Client: My target is a DUF2642 domain-containing protein from Geomicrobium: MIIINFWRRWLNWLCKGSFRRLLKRLKEQSVEVTTPFGVTSGTLVAVRKDYIVVIENSERQVLIAIRKIETIQSVS

My starting antibody Fv is: VH: EVQLQQSGAELVRAGSSVKMSCKASGYLSTNASYNWVKQRPGQGLEWIGYIEVKSGETKYNEKFKGKTTLTVDKSSSTAYMQLRSLTSEDSAVYFCARKELYPGKGIQIYWGQGTTLTVSS VL: DIQMTQTTSSLSASLGDRVTISCRASQDIMGFLNWYQQKPDGTVSLLIYYTDNLRSGVPSRFSGSGSGTDYSLTISNLEQEDIATYFCQQTFTGPRTFGGGTKLEIK

Computed backbone of the complex, before any changes:
């Protein structure tokens, strides 16, 4: 468990650039984003250097650190 | 496409209240909110607040808190704004703007044509 | 409250010009900035949301940019229909404040 979690964090760190390119392809789509703190569902409106912006409903805005993303999927 | 039709111009006495409406039509998203905006003649835009359609949750600019009540009637797709204790400072054009999250298209914001309010002493 | 400043209140330009309209926030707004167009007849419409996302149906000659406190709207190849007042609005926190507007006129 500890070794697996440490390895996952290192892999995410090393692949950050290509992951950002994948995230940019999801702009303006409905996404489900899983982090250690829970699941956020909404529309992806921006991909920045170290975070993404997801609009959960018309007025709630969530900033998610890219390094904290465990999974993301399009849910159209 | 979504269209917003706001209620007609109002001429009211100082000290009274007014309730104006904003009716949405077209293919409506369930994930939406109405924002209300004030524009005095020759002036810029001033944000009043919003109401979310699904939850009914509101947020007000502190300047308008106590002056304004926002409501929504889901069955008629109509939002309402009530202004109370009217003064000449309330004379303005009032816009509603319906903000929608539409899957695959991102954020859409549709504006009504505005309602002119004139407050007489 | 976050103050939004459009220092240029009025701007004249010729058809075909490239025009840049500036908007400055009193603190970092993390890209939460929209641009609106108000035509002379009073109608208001969204041009751009969250810094640089062009609304469907808006001509590609409109573009947005910026970060932190400094944001811009650019209109390339200015057309007669672009006569309007342009407002920025921050949507980051507190009251969703607008800039004072920039009125664009054609020489």

How does it sit?

Consultant: VH surrounds the target's Asn57–Ser58 loop and neighboring Glu59, which forms salt bridges with VH Lys99 and VL Arg96. VL covers strand residues including Val45, Val53 and Leu63. Nothing here is made or measured; structures and binding effects are all predictions. Numbering is sequential along each chain, and residues without VH or VL are the target's. Each mutant is built on and compared with the template, the best design so far.

Client: What about VH Ser33Thr, VH Gly106Gln and VL Asp52Ile?

Consultant: Predicted binding is reduced, with no reliable pose. VH Ser33 hydrogen-bonds to Ser58 and Glu59, where an extra methyl might crowd it. The other positions only graze the target, but cannot be excluded.

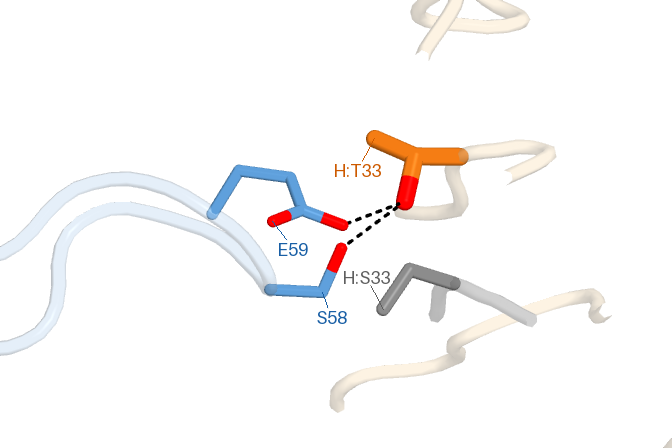
VH Ser33Thr near Ser58 and Glu59, with the old side chain gray, the new orange and target residues blue. These views use one predicted model apiece and draw its polar contacts as dashes; only those that persist from model to model count as bonds in the text.

Client: And VL Tyr50Trp?

Consultant: It comes out behind in the prediction. The tyrosine rests against Ala46, Arg48 and Val53; tryptophan yields no dependable placement, perhaps because it is too bulky.

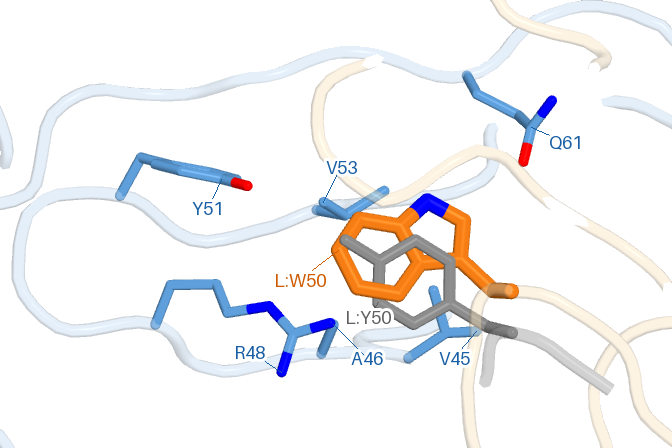
VL Tyr50Trp beside Ala46, Arg48 and Val53.

Client: VH Asn31Tyr, VH Tyr50Glu and VL Asn53Gln?

Consultant: Predicted binding is greatly reduced, and the pose is uncertain. The original residues contact Asn57 and Ser58, Glu59, and Lys27 and Val45, respectively. Charge repulsion between VH Glu50 and Glu59 is one suspect.

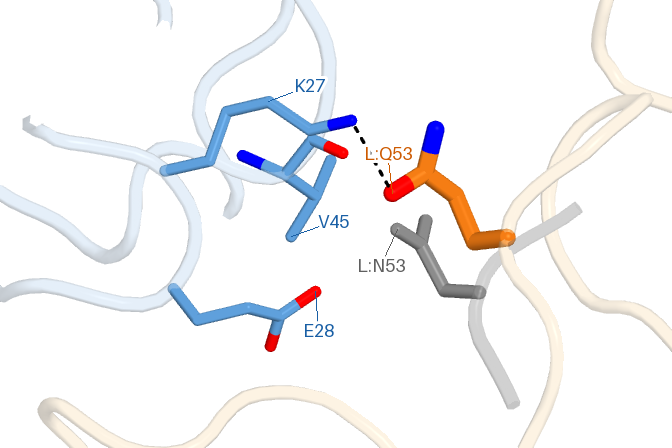
VL Asn53Gln near Lys27 and Val45.

Client: What does VH Glu52Arg do?

Consultant: Predicted binding is essentially unchanged. The glutamate only brushes the loop, while arginine lies against Asn57 and Glu59 and hydrogen-bonds to Ser58. VH Ile107 gains Ile55 and VH Leu101 loses Ser58. More contacts need not help.

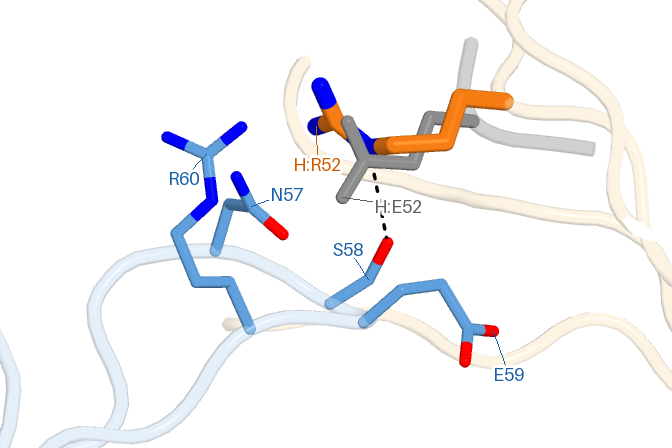
VH Glu52Arg beside Asn57, Ser58 and Glu59.

Client: VL Phe32Lys?

Consultant: That falls far behind in the prediction, without a credible pose. The phenyl ring covers Val53, Gln61 and Leu63, a largely nonpolar patch where burying a charge is probably costly.

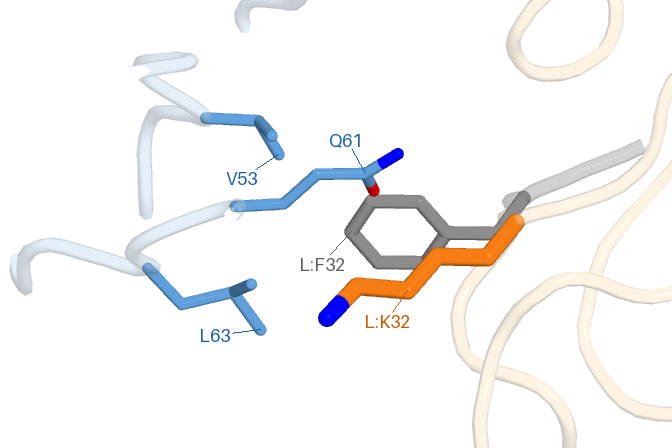
VL Phe32Lys facing Val53, Gln61 and Leu63.

Client: Suppose we pair VH Asn31Tyr with VL Gly31Tyr.

Consultant: Predicted binding is improved, making this the template. VH Tyr31 keeps touching Asn57 but loses the hydrogen bond to Ser58's backbone. VL Tyr31 reaches Arg48, where glycine had no steady contact. VH Glu52 also gains bonds to the backbone of Ser58 and Glu59. Neither edit can claim sole credit.

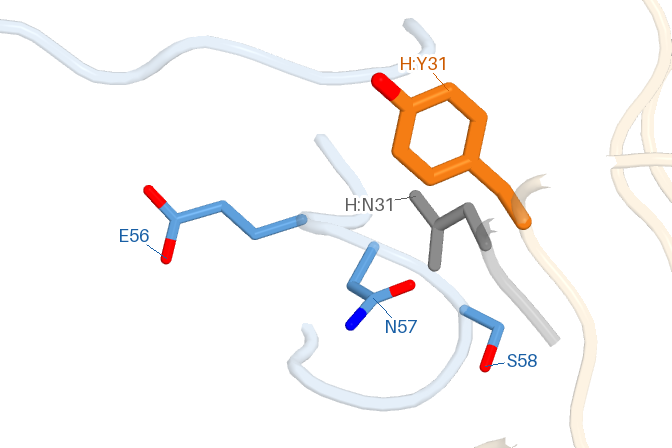
VH Asn31Tyr near Asn57 and Ser58.

Client: VH Glu52Lys, VL Phe32Gln and VL Arg96His together?

Consultant: They come out far behind in the prediction, with no trustworthy pose. They replace residues that bond to the Asn57 loop, cover the nonpolar patch and pair with Glu59's charge. Any of these losses could matter.

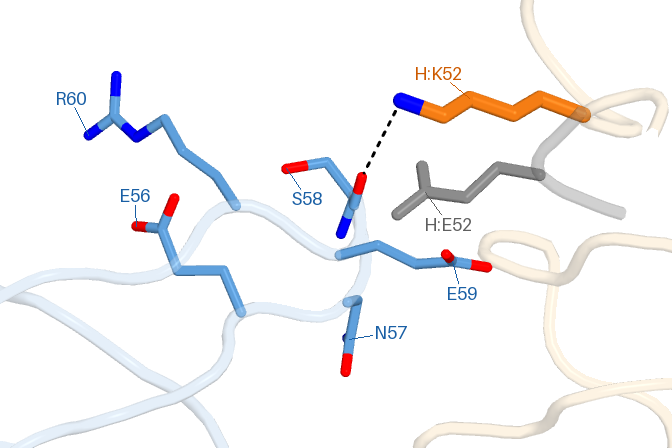
VH Glu52Lys beside Asn57, Ser58 and Glu59.

Client: VH Tyr50Leu with VL Phe32Trp?

Consultant: Predicted binding is sharply reduced, and the placement is unresolved. Leucine removes the ring lying against Glu59, while tryptophan may overfill the space by Val53 and Leu63.

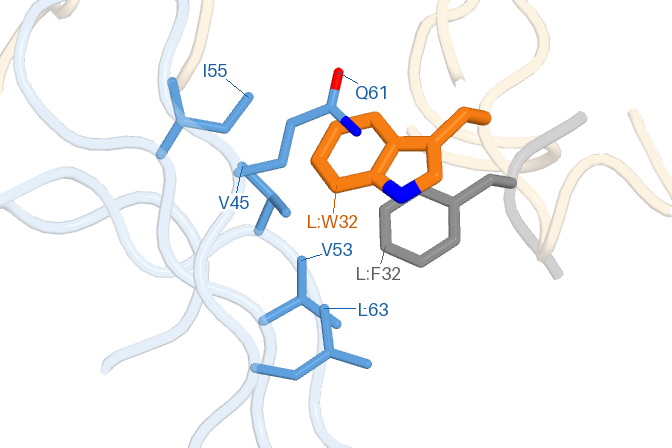
VL Phe32Trp near Val53, Gln61 and Leu63.

Client: How about VH Ser55His, VH Gly106Phe and VL Tyr49Asp?

Consultant: This mutant lands far behind in the prediction and has no convincing pose. The VH positions only skim Asn57 and Glu28, respectively, while VL Tyr49 hydrogen-bonds to Glu28. Aspartate might repel that acid, or phenylalanine might strain the loop.

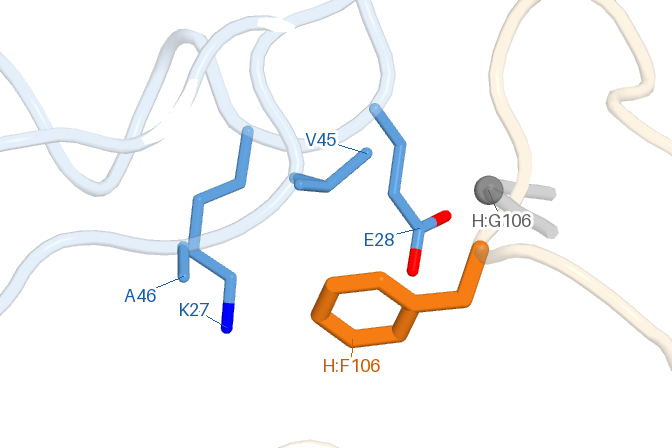
VH Gly106Phe near Lys27, Glu28 and Val45.

Client: VL Tyr31Glu?

Consultant: It comes out about level in the prediction. Glutamate keeps the packing against Arg48 and adds a salt bridge, while VH Glu52 loses its bond to Asn57. The charge pair may barely repay the cost of shedding water.

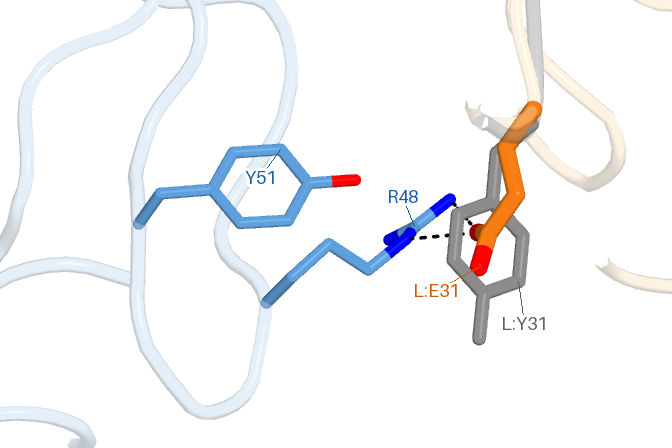
VL Tyr31Glu beside Arg48 and Tyr51.

Client: And VH Asn35His?

Consultant: It comes out ahead in the prediction and becomes the template. Both residues hydrogen-bond to Glu59, so the contacts don't explain the gain. Histidine may offer better geometry or fill the space more fully.

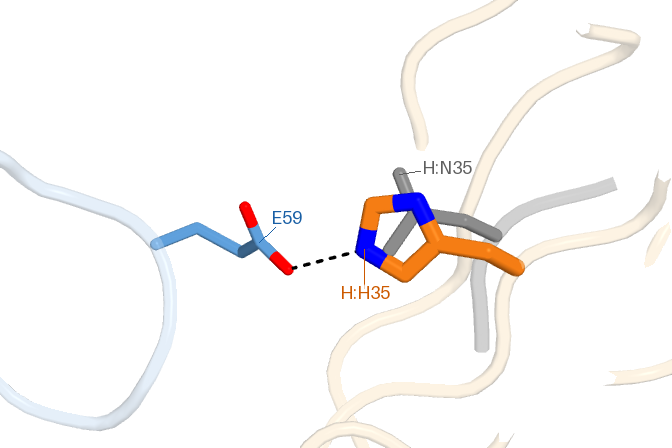
VH Asn35His next to Glu59.

Client: VH Glu52Ser, VL Tyr50Trp and VL Asn53Glu?

Consultant: Predicted binding is much reduced, with no settled pose. Serine may be too short for the bonds to the Asn57 loop, and the asparagine bonding to Lys27 is gone. The tryptophan is already unfavorable alone.

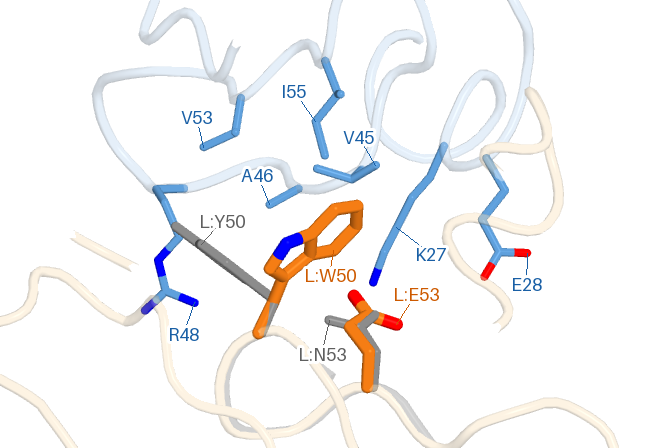
VL Tyr50Trp and VL Asn53Glu near Lys27, Ala46 and Arg48, laid onto the template's pose.

Client: What of VH Tyr102Ile, VH Pro103Glu and VL Tyr50Leu?

Consultant: Predicted binding is improved, and all three edits enter the template. VH Glu103 lies against Gln29 and hydrogen-bonds to Ser30's side chain and backbone, whereas proline hardly reaches the target. VL Leu50 trades the tyrosine's packing for Val45, and its backbone bonds to Arg48. VH Ile102, like the tyrosine, just grazes Glu28. Their shares are inseparable.

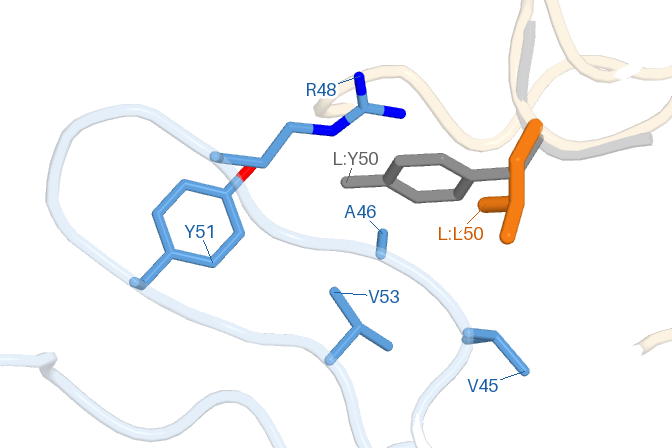
VL Tyr50Leu near Val45, Ala46 and Arg48.

Client: VH Tyr31Glu, VL Phe32Tyr and VL Leu50Ile?

Consultant: The prediction puts this far behind, with the pose in doubt. The edits alter packing at Asn57, the nonpolar patch and Val45. A buried hydroxyl or isoleucine's branching near the backbone might fit poorly.

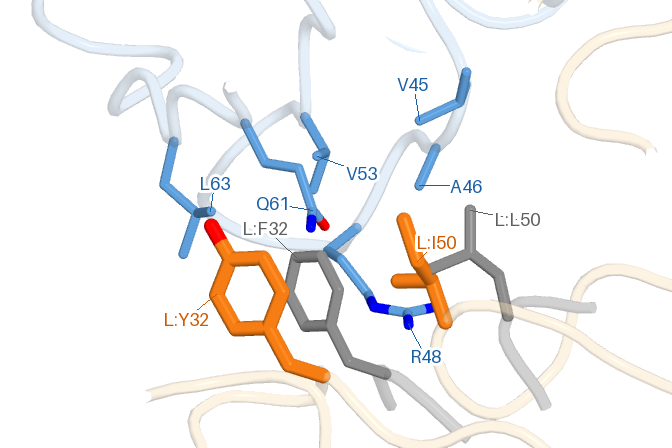
VL Phe32Tyr and VL Leu50Ile near Val45, Val53 and Leu63.

Client: VH Tyr31Asn, VL Leu50Tyr and VL Gly94Leu?

Consultant: Predicted binding is greatly reduced, although a pose persists. VH Asn31 still meets Asn57, VL Tyr50 returns to Ala46, Arg48 and Val53, and VL Leu94, like glycine, makes no lasting contact. VL Phe92 loses its backbone bond to Gln61, possibly through a loop shift, but the contacts hardly explain so large a drop.

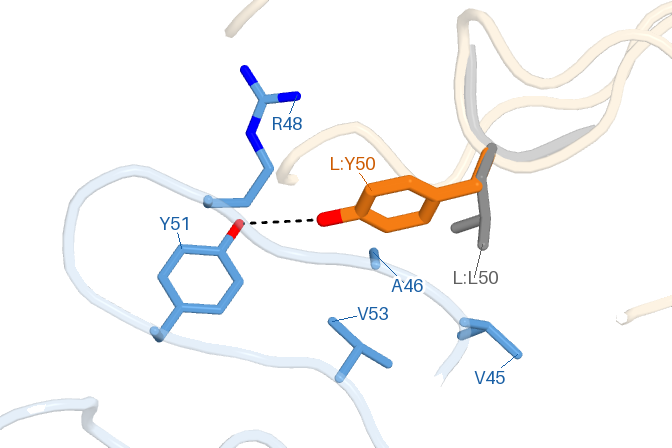
VL Leu50Tyr beside Ala46, Arg48 and Val53.

Client: VL Tyr31Phe?

Consultant: Predicted binding stays about the same. Either ring rests on Arg48, suggesting the hydroxyl is dispensable.

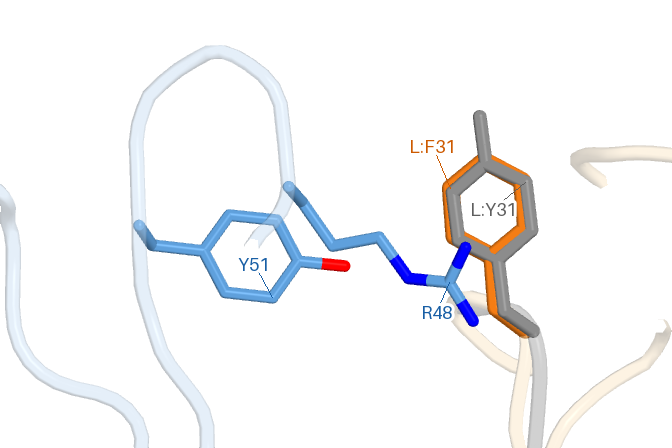
VL Tyr31Phe near Arg48 and Tyr51.

Client: VH Ser33Glu with VH Glu103Leu?

Consultant: The pair comes out far behind in the prediction, lacking a clear pose. An acid replaces the serine bonding to Glu59, inviting repulsion, and leucine's side chain cannot hydrogen-bond to Ser30.

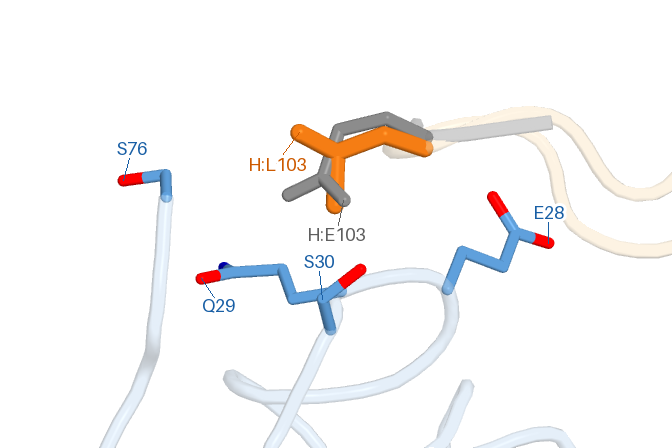
VH Glu103Leu near Gln29 and Ser30.

Client: VL Tyr31Phe with VL Tyr49Ile?

Consultant: Predicted binding is about unchanged, so the template stays. VL Phe31 keeps Arg48. Isoleucine loses the hydrogen bond to Glu28, but VL Arg55 forms a salt bridge there, perhaps compensating.

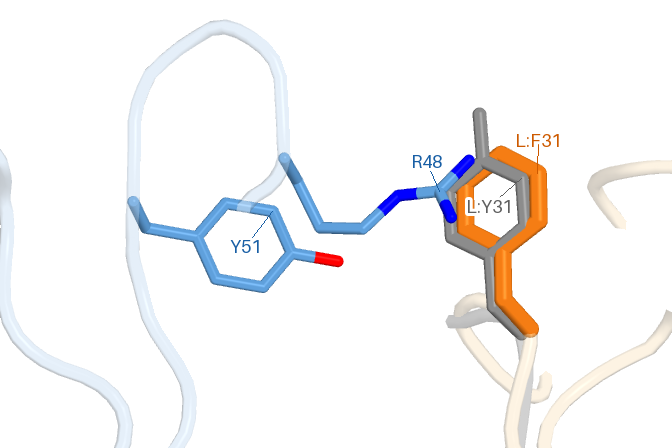
VL Tyr31Phe beside Arg48 and Tyr51.

Client: Which design is best overall?

Consultant: The current template, far ahead of the start in the prediction, with a confidently modelled interface. It carries VH Asn31Tyr, Asn35His, Tyr102Ile and Pro103Glu, plus VL Gly31Tyr and Tyr50Leu: VH: EVQLQQSGAELVRAGSSVKMSCKASGYLSTYASYHWVKQRPGQGLEWIGYIEVKSGETKYNEKFKGKTTLTVDKSSSTAYMQLRSLTSEDSAVYFCARKELIEGKGIQIYWGQGTTLTVSS VL: DIQMTQTTSSLSASLGDRVTISCRASQDIMYFLNWYQQKPDGTVSLLIYLTDNLRSGVPSRFSGSGSGTDYSLTISNLEQEDIATYFCQQTFTGPRTFGGGTKLEIK

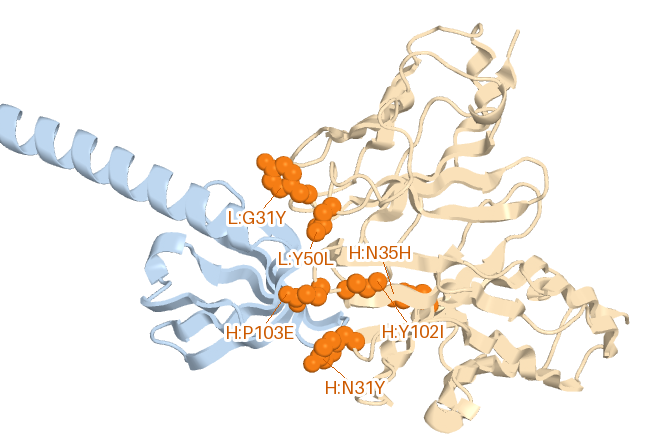
The final complex, with target pale blue, binder pale orange and side chains differing from the start as orange spheres.

Client: So what does this target want?

Consultant: The predictions favor hydrogen-bond donors and positive charges around Glu59: VH Ser33, VH His35, VH Lys99 and VL Arg96, with VH Tyr50 packed alongside. They favor VL Phe32 over Val53 and Leu63; every mutant replacing it falls far behind, though only lysine is tested alone.

With less certainty, since these edits arrive in groups, they favor tyrosine at VH 31 against Asn57, glutamate at VH 103 bonding to Ser30, and leucine at VL 50 against Val45. By Arg48, VL 31 accepts tyrosine, phenylalanine or glutamate.

They argue against tryptophan at VL 50, lysine on the nonpolar patch and, tentatively, new acids at VH 33 or VH 50 beside Glu59.